Interviewer: What chemical problem does this site pose?

Designer: The target, an acetyltransferase from an unclassified Arthrobacter, presents an N-terminal strand beside helices that mix charged, polar and oily side chains. A nanobody must cover the oily patches without stranding the polar groups. Every structure and binding effect described here is computed, not measured.

Interviewer: The target sequence is MTTISESIPPTAEALTLYAAVGWTAYTRDPARLERSLAGSHLVLTARDDAGTLLGLARTVSDGESICYLQDILVAPAARRSGIGRALLQDIRHRYQQCMFLALTTDAEGTPDATGSHPFYASMGFRRHADLGLAAFGLRP

The starting nanobody, our first incumbent, is QVQLQESGGGLVQAGGSLRLSCAASGSSISDYDITWYRQAPGKQREWVATMLPDGNEVYASSVEGRFTLSRDNAKNTVYLQMNSLKPEDTAVYYCNLFKDGEDYWGQGTQVTVSS

This is the structural model for those sequences.
């Protein structure tokens, strides 16, 4: 049984989860992860009955014009339990009045896209191009 | 054509219990994410609980330990057992089925918890 809460987990728990999914940009800079979580508009945690952190989602948003889904991650041992879907459903409904809910994910044709693209499509997301948009990025 | 009908709402004293039902027609509930939402007057709709196709249950922290999902596939019906009700649980409760980007909604059932 899983409980979703609006909460920022202790940084040590967050680091364990981010490390388990291989997100090394966060794990090699714990202070940045701590500040990122604190600066998020919303942080959702999913925990089992024992209190184990199984998943996390976080957003950047003004609550009105845009909600950007920055992170959604599920512990490998808890995948296929639907936790990622439940987190994203909660976010879809919390931000249903925003003009746009957006994310970026793995590029088409990469190994990780095989799982992520069907997941987001099944949740009702469309590619930016299908919405008449293009996504631009810059690494400073 | 999937259609949903909620029932079981009503007026109850704080600390009491209610059992909501959501009867589906037009498709089997077993293939859907089954979700209860609630909306109090003047507030945004709030996610309450989801039952996944594999039977896993996920609850909002505000209702965990008080509310319990169940389903009867033979009756194509999902239930929300609500115990230890509080005035802040007062809302219209909506049943939702979700699959492959499509939502199906019932019309809702009113729950009123008096102090």
């Amino acid at each position: 049984m899983t409980t979703i809460s609006e909460s920022i987990p202790p940084t040590a728990e967050a680091l364990t989860l981010y490390a388990a999914v291989g997100w090394t940009a966060y794990t090699r800079d714990p202070a940045r992860l701590e500040r990122s979580l604190a600066g998020s508009h919303l942080v959702l945690t999913a925990r089992d009955d024992a209190g184990t952190l199984l998943g996390l989602a976080r957003t950047v948003s003004d609550g009105e014009s845009i909600c950007y889904l920055q992170d959604i991650l599920v512990a490998p041992a808890a995948r296929r339990s639907g936790i990622g879907r439940a987190l994203l459903q909660d976010i879809r409904h919390r931000y249903q009045q925003c003009m746009f809910l957006a994310l970026t994910t793995d590029a088409e044709g990469t190994p990780d896209a095989t799982g992520s693209h069907p997941f987001y499509a099944s949740m009702g997301f469309r590619r930016h191009a299908d919405l008449g948009l293009a996504a631009f990025g810059l690494r400073p | 054509q999937v259609q949903l009908q909620e029932s079981g709402g009503g007026l109850v004293q704080a600390g009491g219990s209610l059992r909501l039902s959501c009867a589906a027609s037009g498709s089997s509930i077993s293939d859907y994410d089954i979700t209860w939402y609630r909306q109090a007057p003047g507030k945004q709709r709030e996610w309450v609980a989801t039952m996944l196709p594999d039977g896993n249950e996920v609850y909002a922290s505000s209702v965990e330990g008080r509310f319990t999902l169940s389903r009867d596939n033979a009756k194509n019906t999902v239930y929300l057992q609500m115990n230890s009700l509080k005035p802040e649980d007062t809302a219209v409760y909506y049943c939702n089925l979700f699959k492959d980007g499509e939502d199906y909604w019932g019309q809702g059932t009113q729950v009123t918890v008096s102090s």

Both are numbered sequentially, without antibody numbering. What happens with D to E at position 33 and D to W at position 103 of the binder?

Designer: The starting design has no reliable pose, so neither aspartate has known partners. The candidate is a poorer predicted binder. Its placement is also uncertain, leaving the loss unexplained.

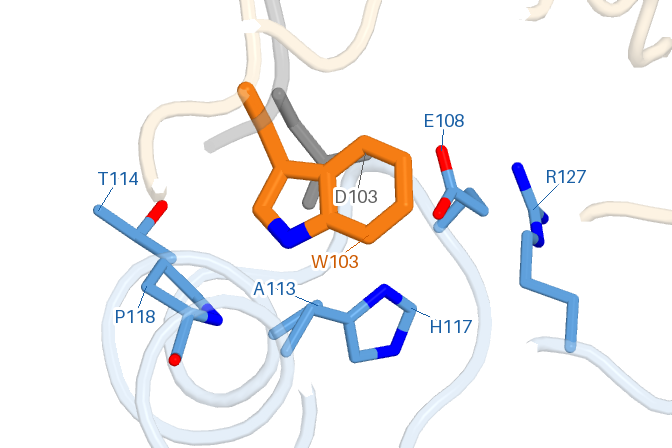
D to W at position 103 near target H117, P118 and R127, with the old binder laid onto the new pose, the old side chain gray, the new one orange and target residues blue. Dashes in these pictures mark polar contacts in a single prediction; a bond that most other predictions lack is treated as absent in the text.

Interviewer: And D to V at position 54, with F to Y at position 98?

Designer: Again, the original residues have no dependable contacts. Predicted affinity is lower, and with no trustworthy pose, I cannot blame either mutation.

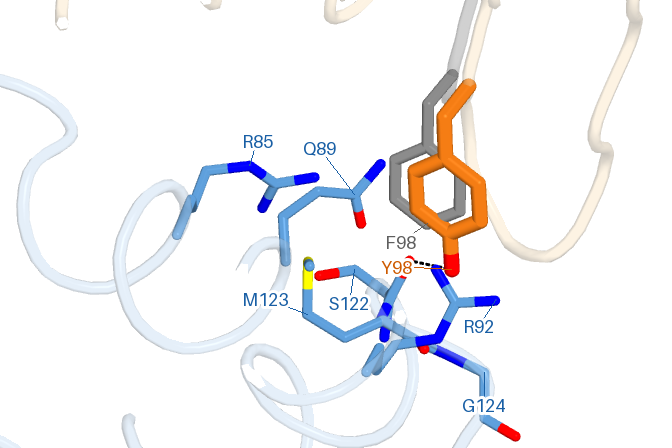
F to Y at position 98, with target Q89, R92 and M123.

Interviewer: What about G to Q at position 101?

Designer: This CDR3 glycine has no established partner. The mutation is predicted to be harmful, and the pose stays unresolved. The loop may need glycine's flexibility, but that is a guess.

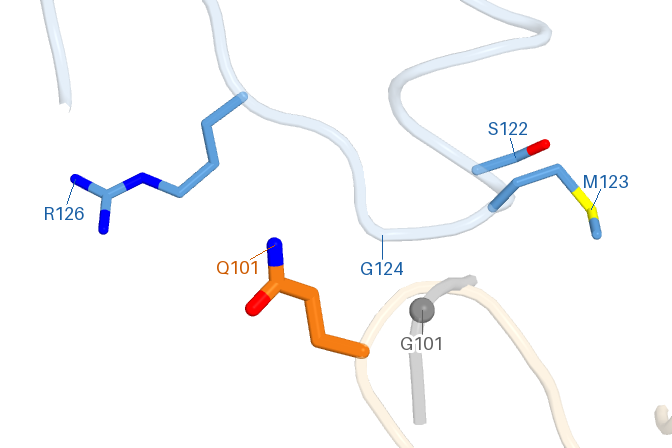
G to Q at position 101, with target S122, M123 and G124.

Interviewer: How does Y to E at position 59 fare?

Designer: The tyrosine, in CDR2, cannot be placed against the target with confidence. This candidate is a better predicted binder and becomes the incumbent. A pose emerges, with E59 resting against target M1 and forming backbone-to-backbone hydrogen bonds with T2 and I4. Those bonds need no particular side chain, so they don't explain why glutamate helps.

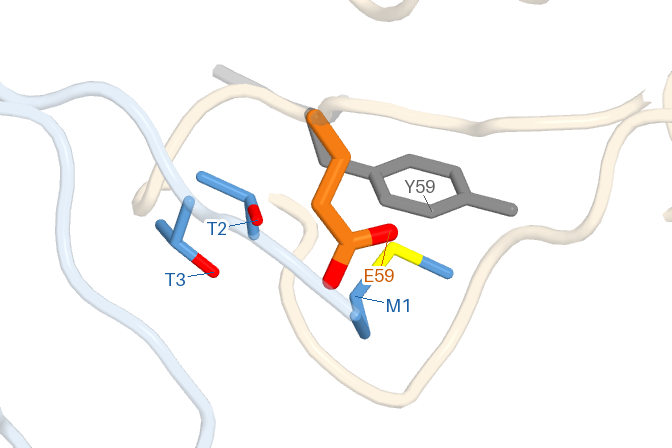
Y to E at position 59, with target M1, T2 and T3.

Interviewer: What does L to F at position 52 do?

Designer: The leucine lies against target G82. Predicted affinity is higher with phenylalanine, which is carried forward. The ring reaches R85 and A86 as well, although binder N56 stops nestling against target S81. Glycine and alanine leave the helix surface open, which probably suits a broad, flat side chain.

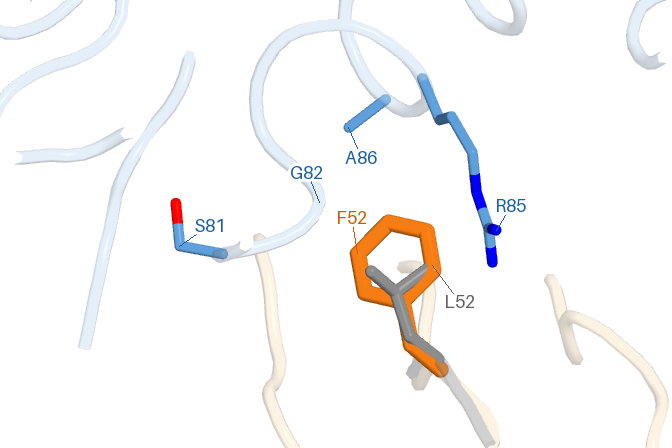
L to F at position 52, with target G82, R85 and A86.

Interviewer: And V to I at position 58?

Designer: The valine touches target T2, I4 and A86, between strand and helix. The mutation is predicted to be helpful and joins the incumbent. Isoleucine keeps those neighbors and adds G82 and I83, so its extra carbon seems to fill a hydrophobic gap.

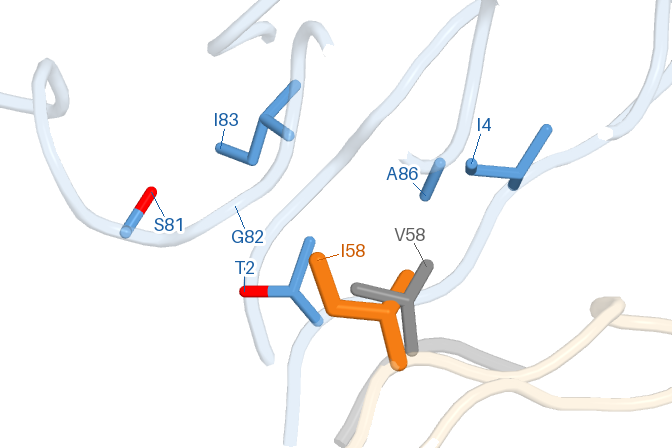
V to I at position 58, with target T2, I4, G82, I83 and A86.

Interviewer: What comes of F to L at position 98?

Designer: The ring sits against target R92 and M123. The swap is predicted to be harmless but no real gain, so the incumbent stands. Leucine keeps M123 and trades R92 for Q89, while binder Y37 gains a hydrogen bond to Q89. The changes may roughly cancel.

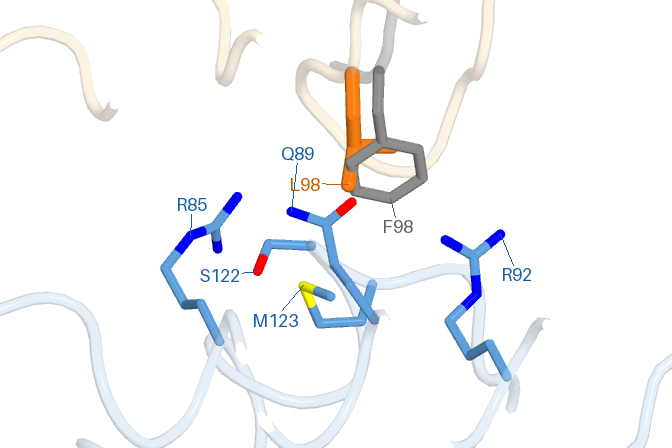
F to L at position 98, with target Q89, R92 and M123.

Interviewer: Suppose we take N to H at position 56?

Designer: The asparagine hydrogen-bonds to the backbone of target S81. Histidine gives a poorer predicted binder and is dropped. It keeps that bond and even adds close contact with S81, so the contacts don't account for the decline.

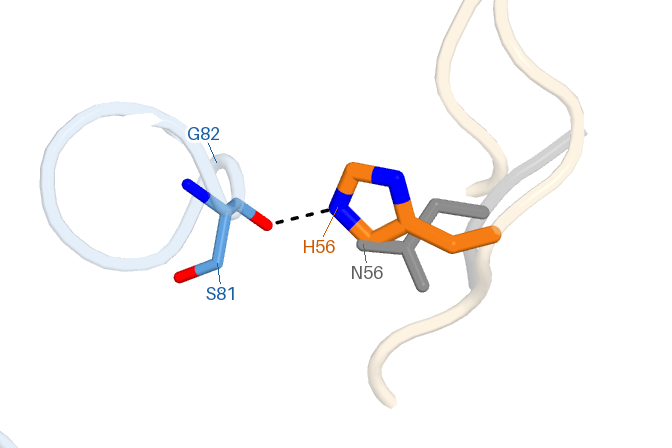
N to H at position 56, with target S81 and G82.

Interviewer: How about I to T at position 58, together with E to N at position 59?

Designer: I58 occupies the gap between strand and helix, while E59 touches target M1 and pairs with the strand's backbone. Predicted affinity is far lower, and the incumbent stays. The candidate has no credible pose. A smaller, polar threonine plausibly suits that gap badly, but the mutations' effects cannot be separated.

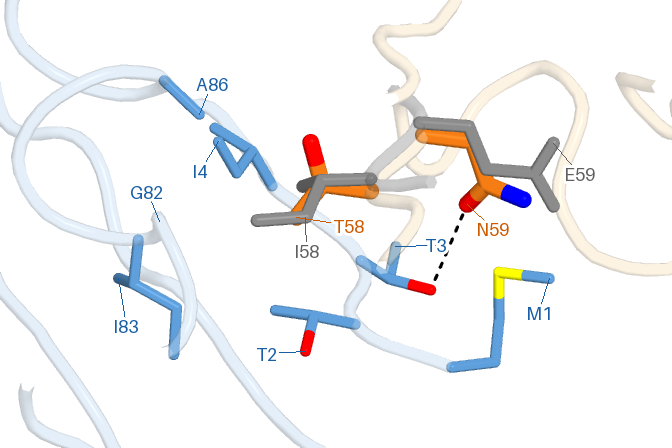
I to T at position 58 and E to N at position 59, with target M1, T2, I4 and I83.

Interviewer: What about E to Y at position 59, with D to E at position 103?

Designer: E59 has those same strand contacts, and D103 forms a salt bridge with target R92. The pair is predicted to be helpful, and both are kept. The restored tyrosine makes the contacts glutamate did, so this pose evidently doesn't require an acid there. E103 retains the bridge and adds a hydrogen bond to target H93, while binder F98 gains contact with S122. Glutamate's longer reach may matter, though neither mutation earns the credit alone.

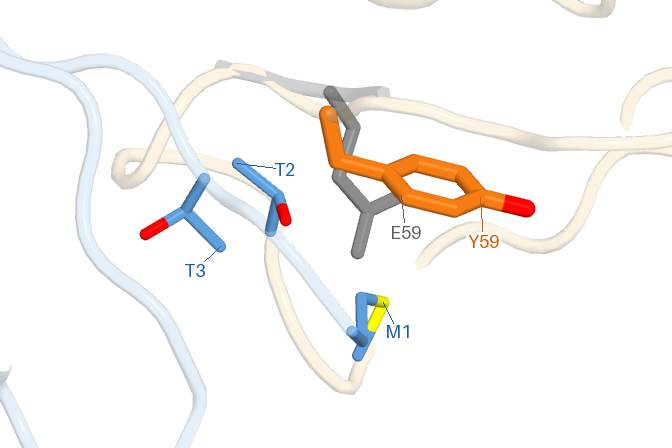
E to Y at position 59, with target M1, T2 and T3.

Interviewer: And I to D at position 58?

Designer: The isoleucine contacts target T2, I4, G82, I83 and A86. Aspartate makes a far poorer predicted binder and is rejected. No convincing pose remains, probably because burying a charge among these mostly nonpolar neighbors means shedding water with nothing to compensate.

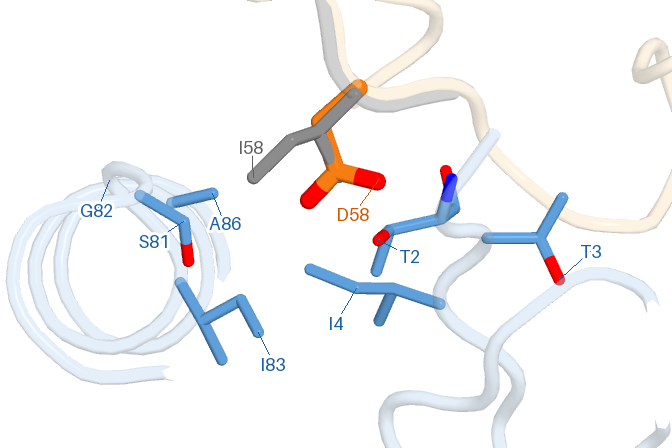
I to D at position 58, with the candidate laid onto the incumbent's pose near target I4, I83 and A86.

Interviewer: What happens with I to M at position 34 and E to D at position 103?

Designer: I34 has no consistent target contact, while E103 engages both R92 and H93. Together the mutations are predicted to be very harmful, so neither is kept. M34 likewise finds no steady partner. D103 holds R92 but loses H93, and binder T35 loses its hydrogen bond to target Q89. The shorter acid may contribute, and methionine might disturb neighboring T35.

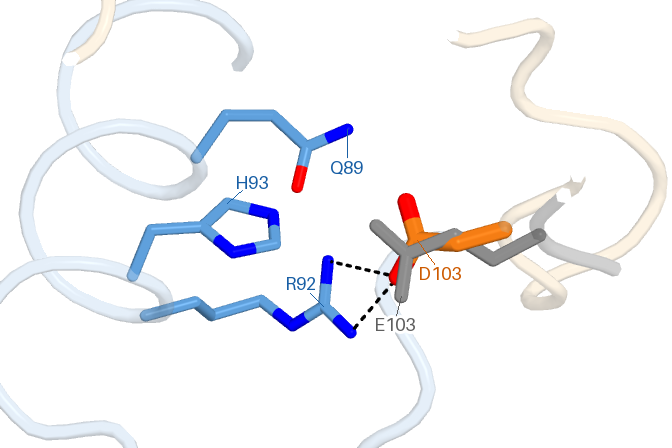
E to D at position 103, with target Q89, R92 and H93.

Interviewer: How does E to I at position 57 fare alongside F to L at position 98?

Designer: E57 only grazes target T2, and F98 lies against R92, S122 and M123. Predicted affinity is higher, making this the incumbent. I57 still just brushes T2, and L98 meets Q89 and M123. Binder Y37 gives up a hydrogen bond to target H93 for bonds to Q89's side chain and backbone, and binder R45 settles against Q96. Leucine alone made little difference earlier, so the gain could come from I57, the combination or the changed background.

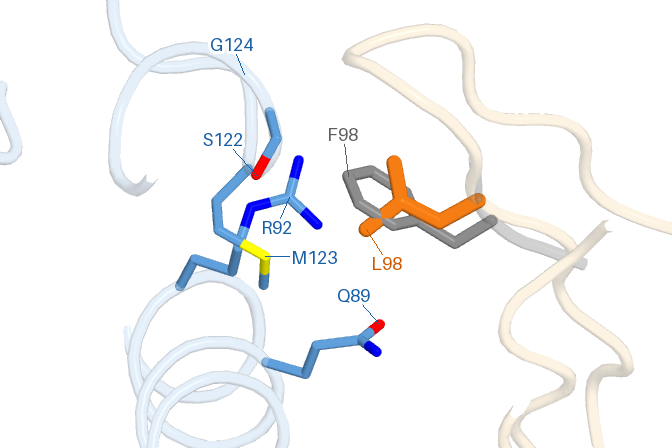
F to L at position 98, with target Q89, S122 and M123.

Interviewer: And I to V at position 58?

Designer: Isoleucine still spans the gap from target T2 and I4 to G82, I83 and A86. Predicted affinity is much lower with valine, so isoleucine stays. V58 loses G82 and I83. Elsewhere, binder Y37 loses its bond to Q89's backbone and E103 its bond to H93, although Y37 regains H93 and F52 touches A86. Underfilling the gap seems to shift the wider interface.

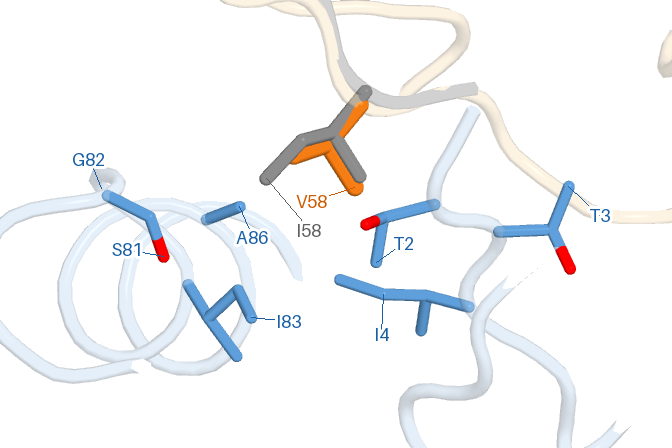
I to V at position 58, with target I4, G82, I83 and A86.

Interviewer: What about D to E at position 100, with E to D at position 103?

Designer: D100 scarcely reaches target S122, and E103 holds R92 and H93. The candidate is a poorer predicted binder and is set aside. E100 remains marginal, while D103 keeps the salt bridge but again loses H93, which bonds to binder Y37 instead. That suggests length matters at 103, though this position never changes alone.

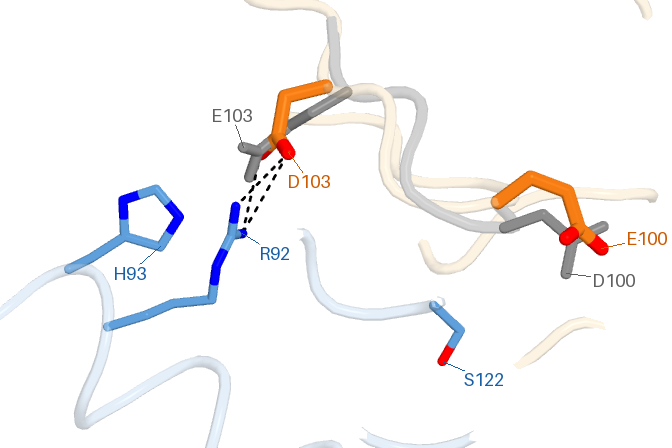
E to D at position 103 and D to E at position 100, with target R92, H93 and S122.

Interviewer: Which design is best overall?

Designer: The incumbent, carrying F52, I57, I58, L98 and E103, is a far better predicted binder than the start and has a confidently modelled interface. Its sequence is QVQLQESGGGLVQAGGSLRLSCAASGSSISDYDITWYRQAPGKQREWVATMFPDGNIIYASSVEGRFTLSRDNAKNTVYLQMNSLKPEDTAVYYCNLLKDGEEYWGQGTQVTVSS

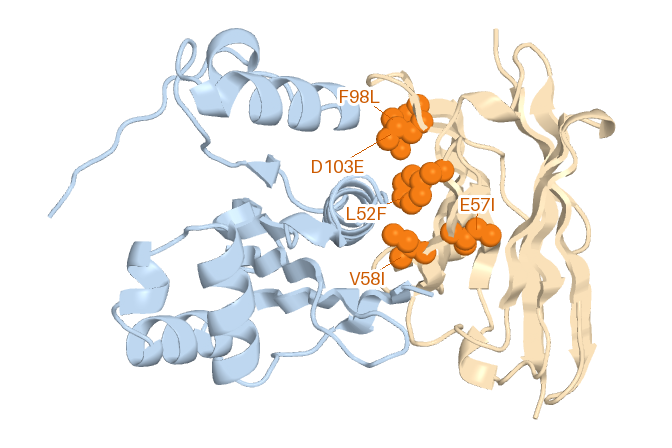
The whole final complex, with the target pale blue, the binder pale orange and side chains that differ from the start as orange spheres.

Interviewer: So what does this target want from a binder?

Designer: The predictions most clearly favor isoleucine at 58, filling the gap between strand and helix, and a phenylalanine ring at 52 over target G82 and R85. They also support asparagine at 56, glycine at 101 and, less certainly, glutamate at 103 reaching both R92 and H93. Position 98 accepts leucine or phenylalanine against M123.

Unchanged residues carry much of the modelled interface. Binder Y59 and S61 pair through their backbones with target I4, as G101 does with S122. Binder D33 forms a salt bridge with R85 and joins T35 and Y37 in hydrogen bonding to Q89. Binder W47 covers I4, A86, Q89 and D90, while R45 and W105 rest against H93.

The predictions disfavor histidine at 56, glutamine at 101, probably the shorter acid at 103, and above all a smaller or charged side chain at 58.